User: The target is a DUF3168 domain-containing protein from Alphaproteobacteria: MLLSAALRSAACRSGTEWGWRPDMMALVIDEAETASLLNIGGQLQFLLPEGTCECHWIEVDALADEPEGLTWAERVARAASVARLKMAELGRRCDFVDEGRKAFAAPFAAYEADGGNVRDRMCFIWYLEPEQR

The starting binder is a nanobody: EVQLVESGGGLVQPGGSLTLSCAASGFTISGYEMAWYRQAPGKKRELVAGVGPNGGRYYMDSVKGRFTISRDNAKNSVYLQMNSLRAEDTAVYYCAAYSTTVGGRDYWGQGTLVTVSS

A model of the two together, with the target as the first chain:
Amino acid sequence: MLLSAALRSAACRSGTEWGWRPDMMALVIDEAETASLLNIGGQLQFLLPEGTCECHWIEVDALADEPEGLTWAERVARAASVARLKMAELGRRCDFVDEGRKAFAAPFAAYEADGGNVRDRMCFIWYLEPEQR
Amino acid sequence: EVQLVESGGGLVQPGGSLTLSCAASGFTISGYEMAWYRQAPGKKRELVAGVGPNGGRYYMDSVKGRFTISRDNAKNSVYLQMNSLRAEDTAVYYCAAYSTTVGGRDYWGQGTLVTVSS
């Protein structure tokens, strides 16, 4: 019922919240499904050294339109499928760095003036739920 | 003529709350990143919070969870809700507007003083 040590080691942290680089999200979704964890969803953030940029318009709700009466295994499989689809759609529809640059011009400019690369600061915050006993 | 006018500053006890307002005139904020900066005596001006034209929000780490920035494009205004105020939040707070277009101009307000003291 745990993500692998490799994934836990690769996570970015925002307070008590966990996330991963966008290019790791397919693997995170798959490992969560294999571990019988429910993929809830999340949102893209840029975790800059001085503060956090929250991309409210770049988000996934893996439980959207979930029917009633599903078993846990059915919920886990469906949520992973929805999460994969929505994550792939976001990747086709959005250039995340470009979206962030348009939305957060001031903090991006400050970080880049110090020689930073905002691409290295992307963190898709992601929520997982274990089965309740 | 472009103006940003801050209001809502004042004296407040630690743990208290204030709401700052910024009214824009002479331009429409809808296409701008709006931000609050603060500057305490002897300190560098620092970016406190920002909100982009699409609603994306930025918070500096020391205010995240305590401060909330919002915009109301219909009222051409931006707000900063400040909760759980601390002595370290004492500063002059400035509203700013940033254009993302090439050659765009930044606009600044005159500031409003917030003092957190018992």

Which part of the target matters here?

Advisor: The site includes a stretch from Pro49 to Trp57, in which Gly51 to Glu54 form a strand, a mostly helical stretch from Lys102 to Ala109, and Ser14. Numbering runs sequentially along each chain, so nanobody positions follow no antibody scheme. Every structure and binding effect here is computed rather than measured. The starting nanobody has no reliable pose on the target.

User: Is binding preserved with G55Y, in the binder's CDR2?

Advisor: Yes, predicted binding is essentially unchanged. The swap adds a large aromatic side chain, but neither version settles into a pose, so there are no contacts to compare. Gly55 stays.

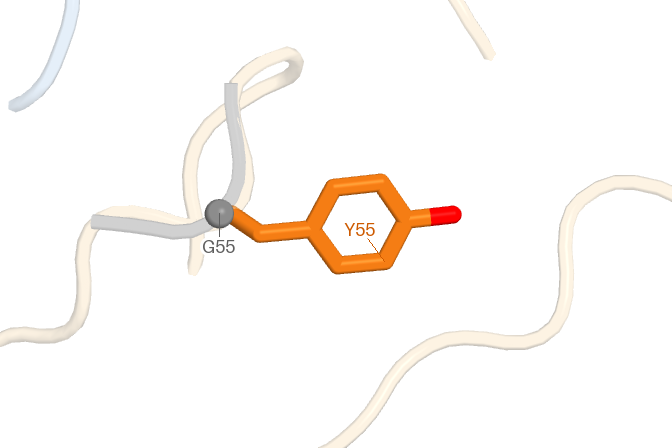
G55Y with the old side chain in gray and the new in orange; target residues, blue in close-ups, are too distant to appear here. Each close-up shows one of several predicted models, with close polar atoms joined by dashes; the discussion ignores those that don't recur across predictions.

User: How does G52A, also in CDR2, alter the interaction?

Advisor: It leaves the predicted interaction about the same. With or without the extra methyl group, the binder's placement is uncertain, and the starting sequence remains the best design so far.

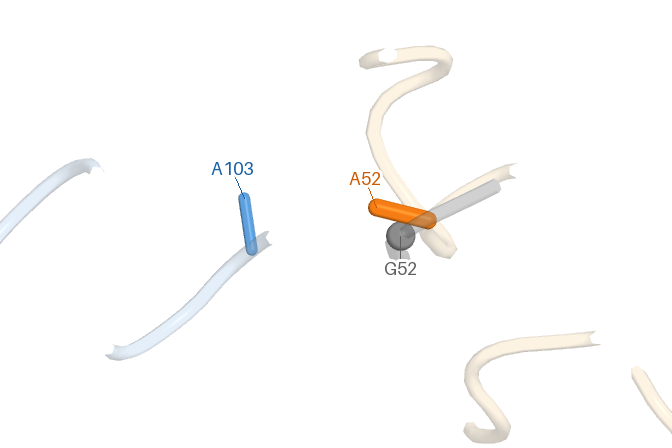
G52A, shown with the target's Ala103.

User: How does G56L compare with the best design so far?

Advisor: It is predicted to underperform. Leucine adds bulk and restricts the CDR2 backbone, but without a dependable pose on either side, contacts cannot explain the loss. The swap is dropped.

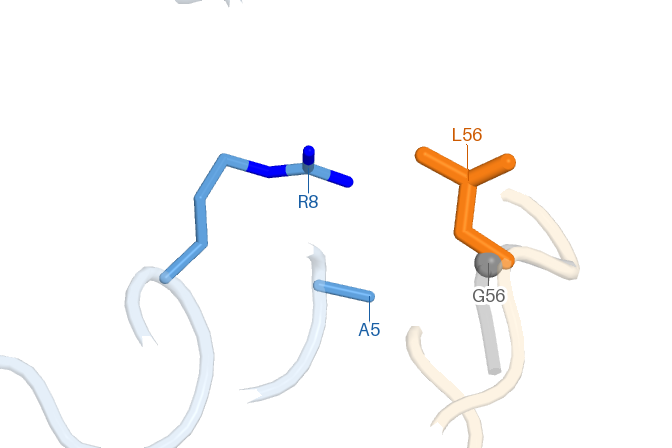
G56L with the target's Ala5 and Arg8, the old binder laid onto the new pose.

User: Tighter or looser binding after G52W together with Y98M?

Advisor: Looser, by prediction. This variant puts a bulky ring in CDR2 and trades a CDR3 ring for a flexible chain. The pose is still unresolved and neither swap can be blamed alone, so both are discarded.

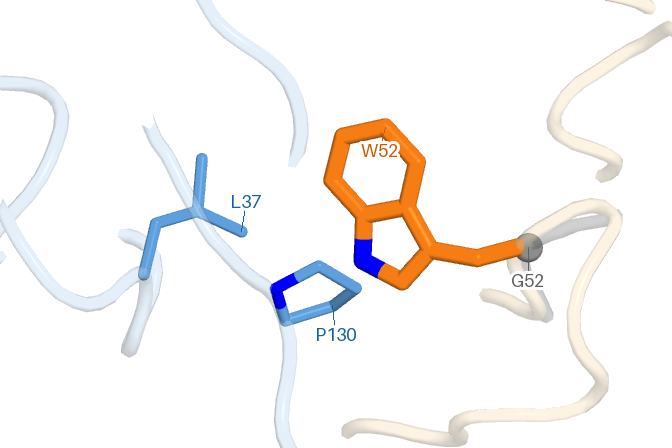
G52W with the target's Leu37 and Pro130, the old binder laid onto the new pose.

User: Does Y58F weaken the binder's hold?

Advisor: No, the predicted hold becomes firmer, and a credible pose appears. Phe58, in CDR2, rests against the target's Glu50, Gly51, Thr52, Cys53 and Pro107, bridging the strand and the helical stretch. Only a hydroxyl is removed, which suggests that this spot suits a plain ring better than one with a polar tip to bury. Y58F is carried forward.

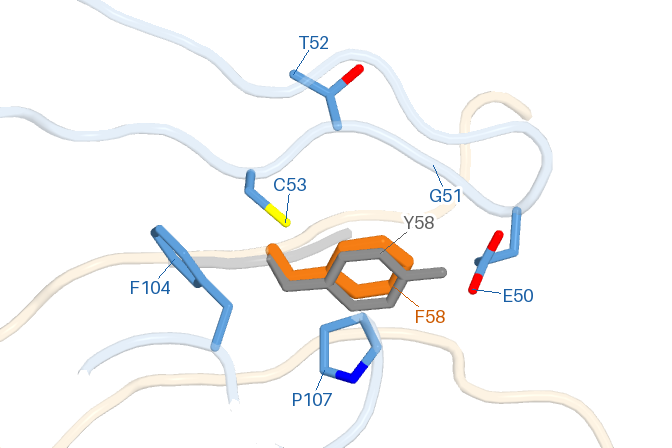
Y58F among the target's Glu50, Gly51, Thr52, Cys53, Phe104 and Pro107.

User: What happens to predicted affinity with R57I?

Advisor: It falls. The binder's Arg57 makes a backbone-to-backbone hydrogen bond with the target's Glu54, and with isoleucine the pose becomes uncertain. Isoleucine has the same backbone groups, so the side chain presumably matters too, perhaps through its charge near an acidic residue. Arg57 stays.

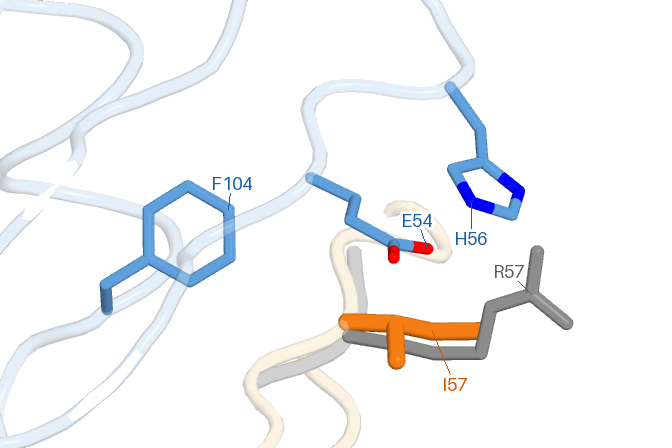
R57I beside the target's Glu54, His56 and Phe104.

User: Is binding preserved in the variant with N54I and Y59L?

Advisor: No, predicted binding is greatly reduced. In CDR2, Asn54 lies against the target's Trp57, while Tyr59 touches the target's Glu54 and shares a backbone hydrogen bond with its Thr52. With both replaced by branched hydrophobic residues, no trustworthy pose remains. Either swap could be responsible, and neither is kept.

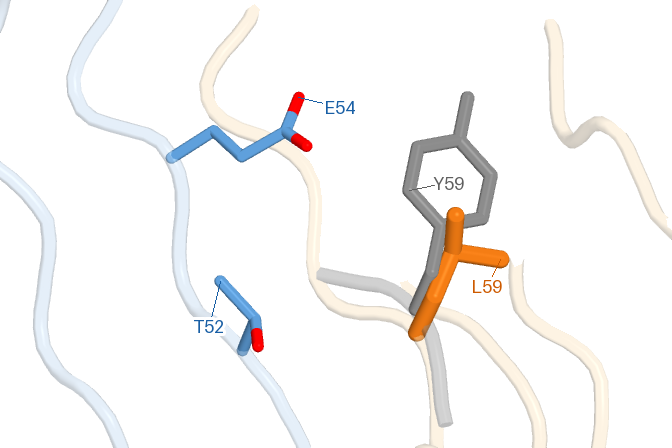
Y59L beside the target's Thr52 and Glu54.

User: How does G56F alter the interaction?

Advisor: The modelled interaction is sharply diminished. The binder's Gly56 only grazes the target's Glu54, His56, Trp57 and Phe104, which might look like an empty pocket. Yet phenylalanine leaves the binder without a clear placement. There is probably too little room for a ring, or the loop needs glycine's flexibility. Gly56 stays.

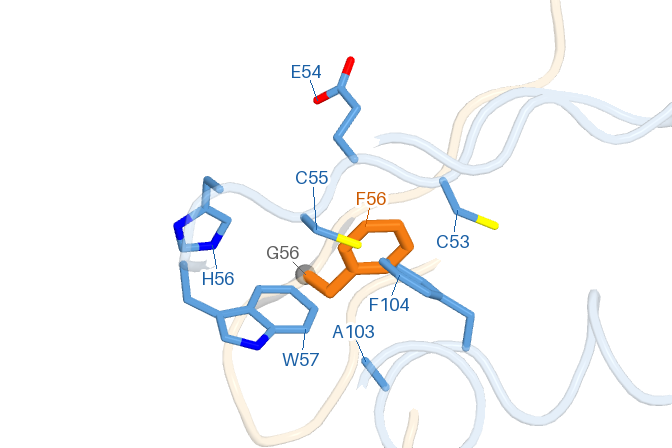
G56F laid onto the earlier design's pose, with the target's Cys53 to Trp57, Ala103 and Phe104.

User: How does E33M, in CDR1, compare with the best design so far?

Advisor: It is predicted to outperform it by a wide margin. Glu33 contacts the target's Phe104 and Ala106 and hydrogen-bonds to the backbone of Ala105 and Ala106. Met33 gives up those bonds and lies along all three residues plus Pro107. This patch is nonpolar, so a flexible hydrophobic chain likely fits without the cost of stripping water from a charge. E33M joins Y58F in the best design so far.

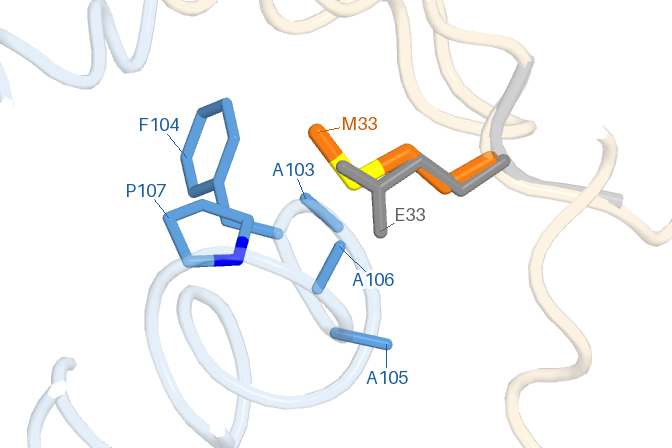
E33M against the target's Ala103, Phe104, Ala105, Ala106 and Pro107.

User: Tighter or looser after G56S?

Advisor: Much looser, in the prediction. The glycine's light contact with the target's Glu54, His56, Trp57 and Phe104 again gives way to an uncertain pose. Since even small serine fares badly, as leucine and phenylalanine do, this position seems to need glycine's backbone freedom or its lack of a side chain. The swap is dropped.

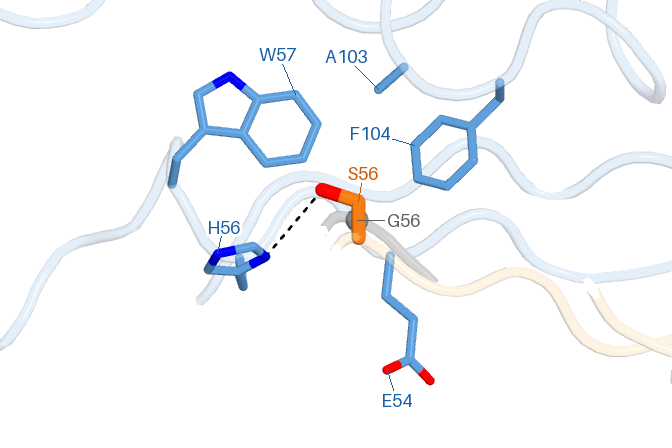
G56S with the target's Glu54, His56, Trp57, Ala103 and Phe104.

User: Does R57A reduce the hold on the target?

Advisor: Yes, the computed hold is far weaker. Trimming arginine to a methyl group loses the defined pose, including the backbone bond to the target's Glu54. Alanine is unlikely to crowd anything, so arginine probably contributes something of its own. It stays.

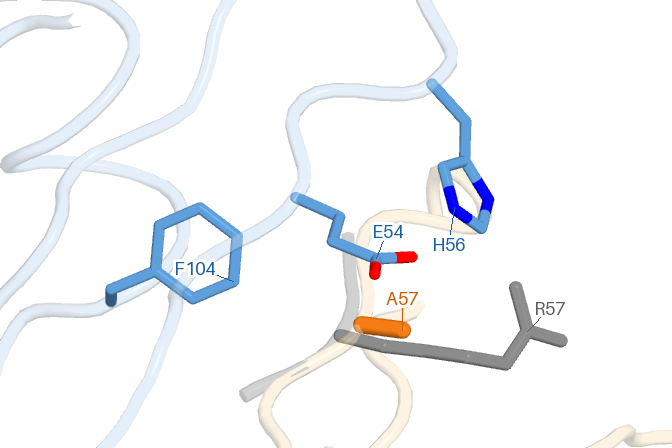
R57A near the target's Glu54, His56 and Phe104.

User: How does predicted affinity change with R57I, now that Met33 is present?

Advisor: It falls steeply. This time the pose survives: Ile57 keeps the backbone bond to the target's Glu54 and leans on its His56. The binder's Lys64 gains a salt bridge to Glu54, while its Met33 loses contact with the target's Ala105. These shifts do not readily explain so large a drop, and the variant is set aside.

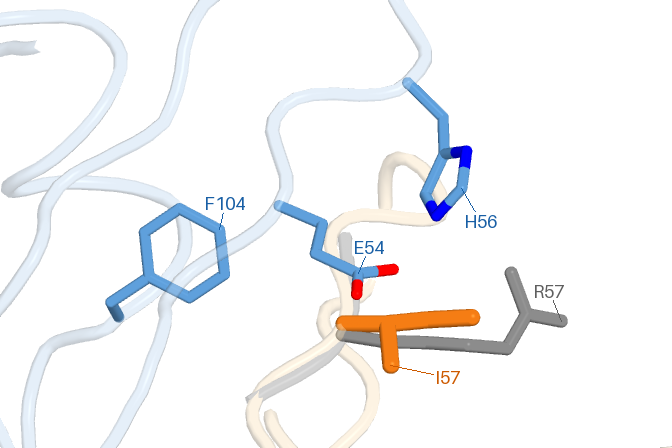
R57I, shown with the target's Glu54, His56 and Phe104.

User: Is binding preserved when R57I is paired with Y98W?

Advisor: No, predicted binding is reduced. Ile57 retains the backbone bond to the target's Glu54, and Trp98 in CDR3 touches the target's Ala106 as tyrosine does. The binder's Lys64 trades a hydrogen bond to the target's Ser14 for a salt bridge to Glu54, and its Tyr59 loses contact with Glu54. The loss is milder than with R57I alone, hinting that tryptophan helps, but the pair is not kept.

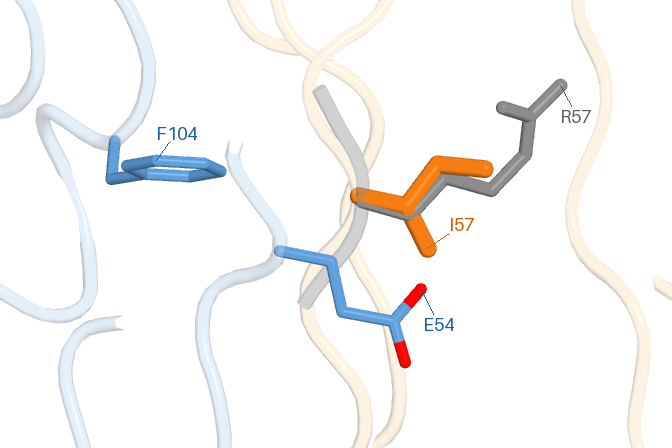
R57I in the paired variant, with the target's Glu54 and Phe104.

User: How do G55K and R57N together alter the interaction?

Advisor: The predicted interaction is diminished. Lys55, like the glycine it replaces, only brushes the target's His56. Asn57 maintains the backbone bond to the target's Glu54 and adds a hydrogen bond to His56, so the contacts do not account for the decline. Losing arginine would fit the other variants at position 57, although the two swaps are not separated here. Neither is carried forward.

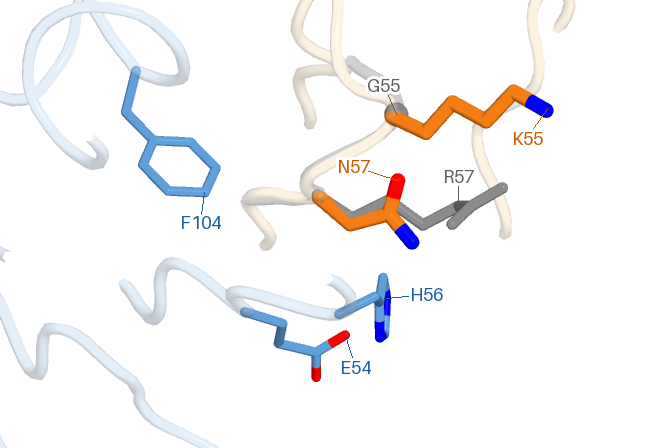
R57N and G55K near the target's Glu54, His56 and Phe104.

User: How does Y59I with Y98W compare with the best design so far?

Advisor: It is predicted to outperform it, and both swaps are kept. Ile59 preserves the backbone bond to the target's Thr52 but gives up tyrosine's contact with Glu54. Trp98 still meets the target's Ala106, and the binder's Phe58 no longer touches Thr52. No new contact explains the gain. Isoleucine may favor a strand-like backbone, and tryptophan may cover the alanine better, but neither can take sole credit.

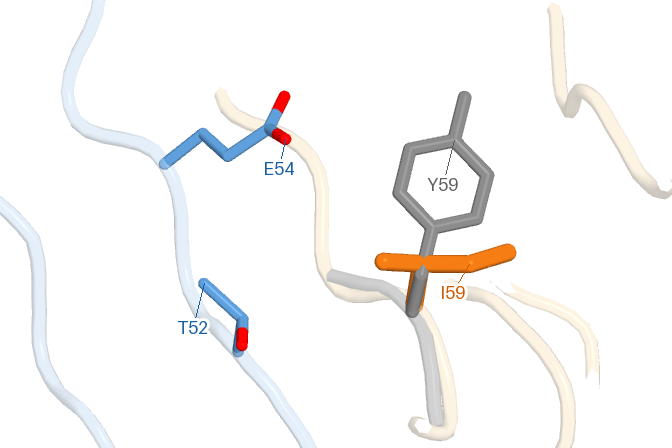
Y59I beside the target's Thr52 and Glu54.

User: Which design is best overall?

Advisor: The one carrying E33M, Y58F, Y59I and Y98W: EVQLVESGGGLVQPGGSLTLSCAASGFTISGYMMAWYRQAPGKKRELVAGVGPNGGRFIMDSVKGRFTISRDNAKNSVYLQMNSLRAEDTAVYYCAAWSTTVGGRDYWGQGTLVTVSS

It is predicted to bind far better than the start, with moderate confidence in the modelled interface.

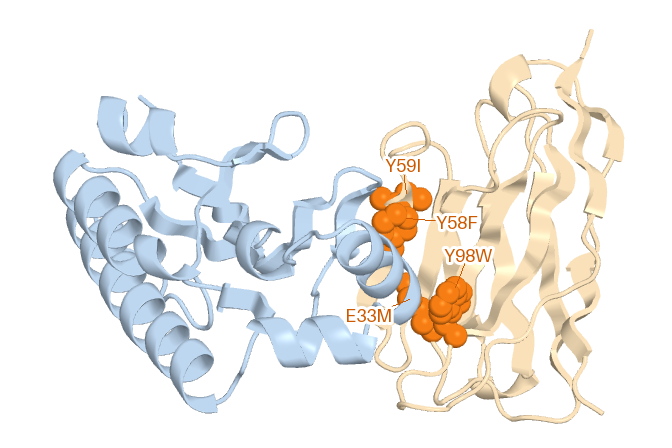
The final complex, with the target pale blue, the binder pale orange and the side chains that differ from the start as orange spheres.

User: What does this target want from a binder?

Advisor: The predictions favor a CDR2 that pairs with the target's strand through backbone hydrogen bonds, from the binder's Arg57 to Glu54 and from its Ile59 to Thr52. In the final design, Arg57 also forms a salt bridge with Glu54. Around this pairing, the binder's Asn54 rests on the target's Trp57, and framework residues Asp61 and Lys64 hydrogen-bond to the target's Thr52 and Ser14, respectively.

They also favor nonpolar cover for the target's Phe104 to Pro107: a flexible methionine at binder position 33, a ring without a hydroxyl at 58, and framework Leu47 against Pro107. Tryptophan at 98 and isoleucine at 59 are favored as a pair.

They argue against glutamate at binder position 33, adding a side chain at Gly56, and replacing Arg57, even when the replacement makes new contacts.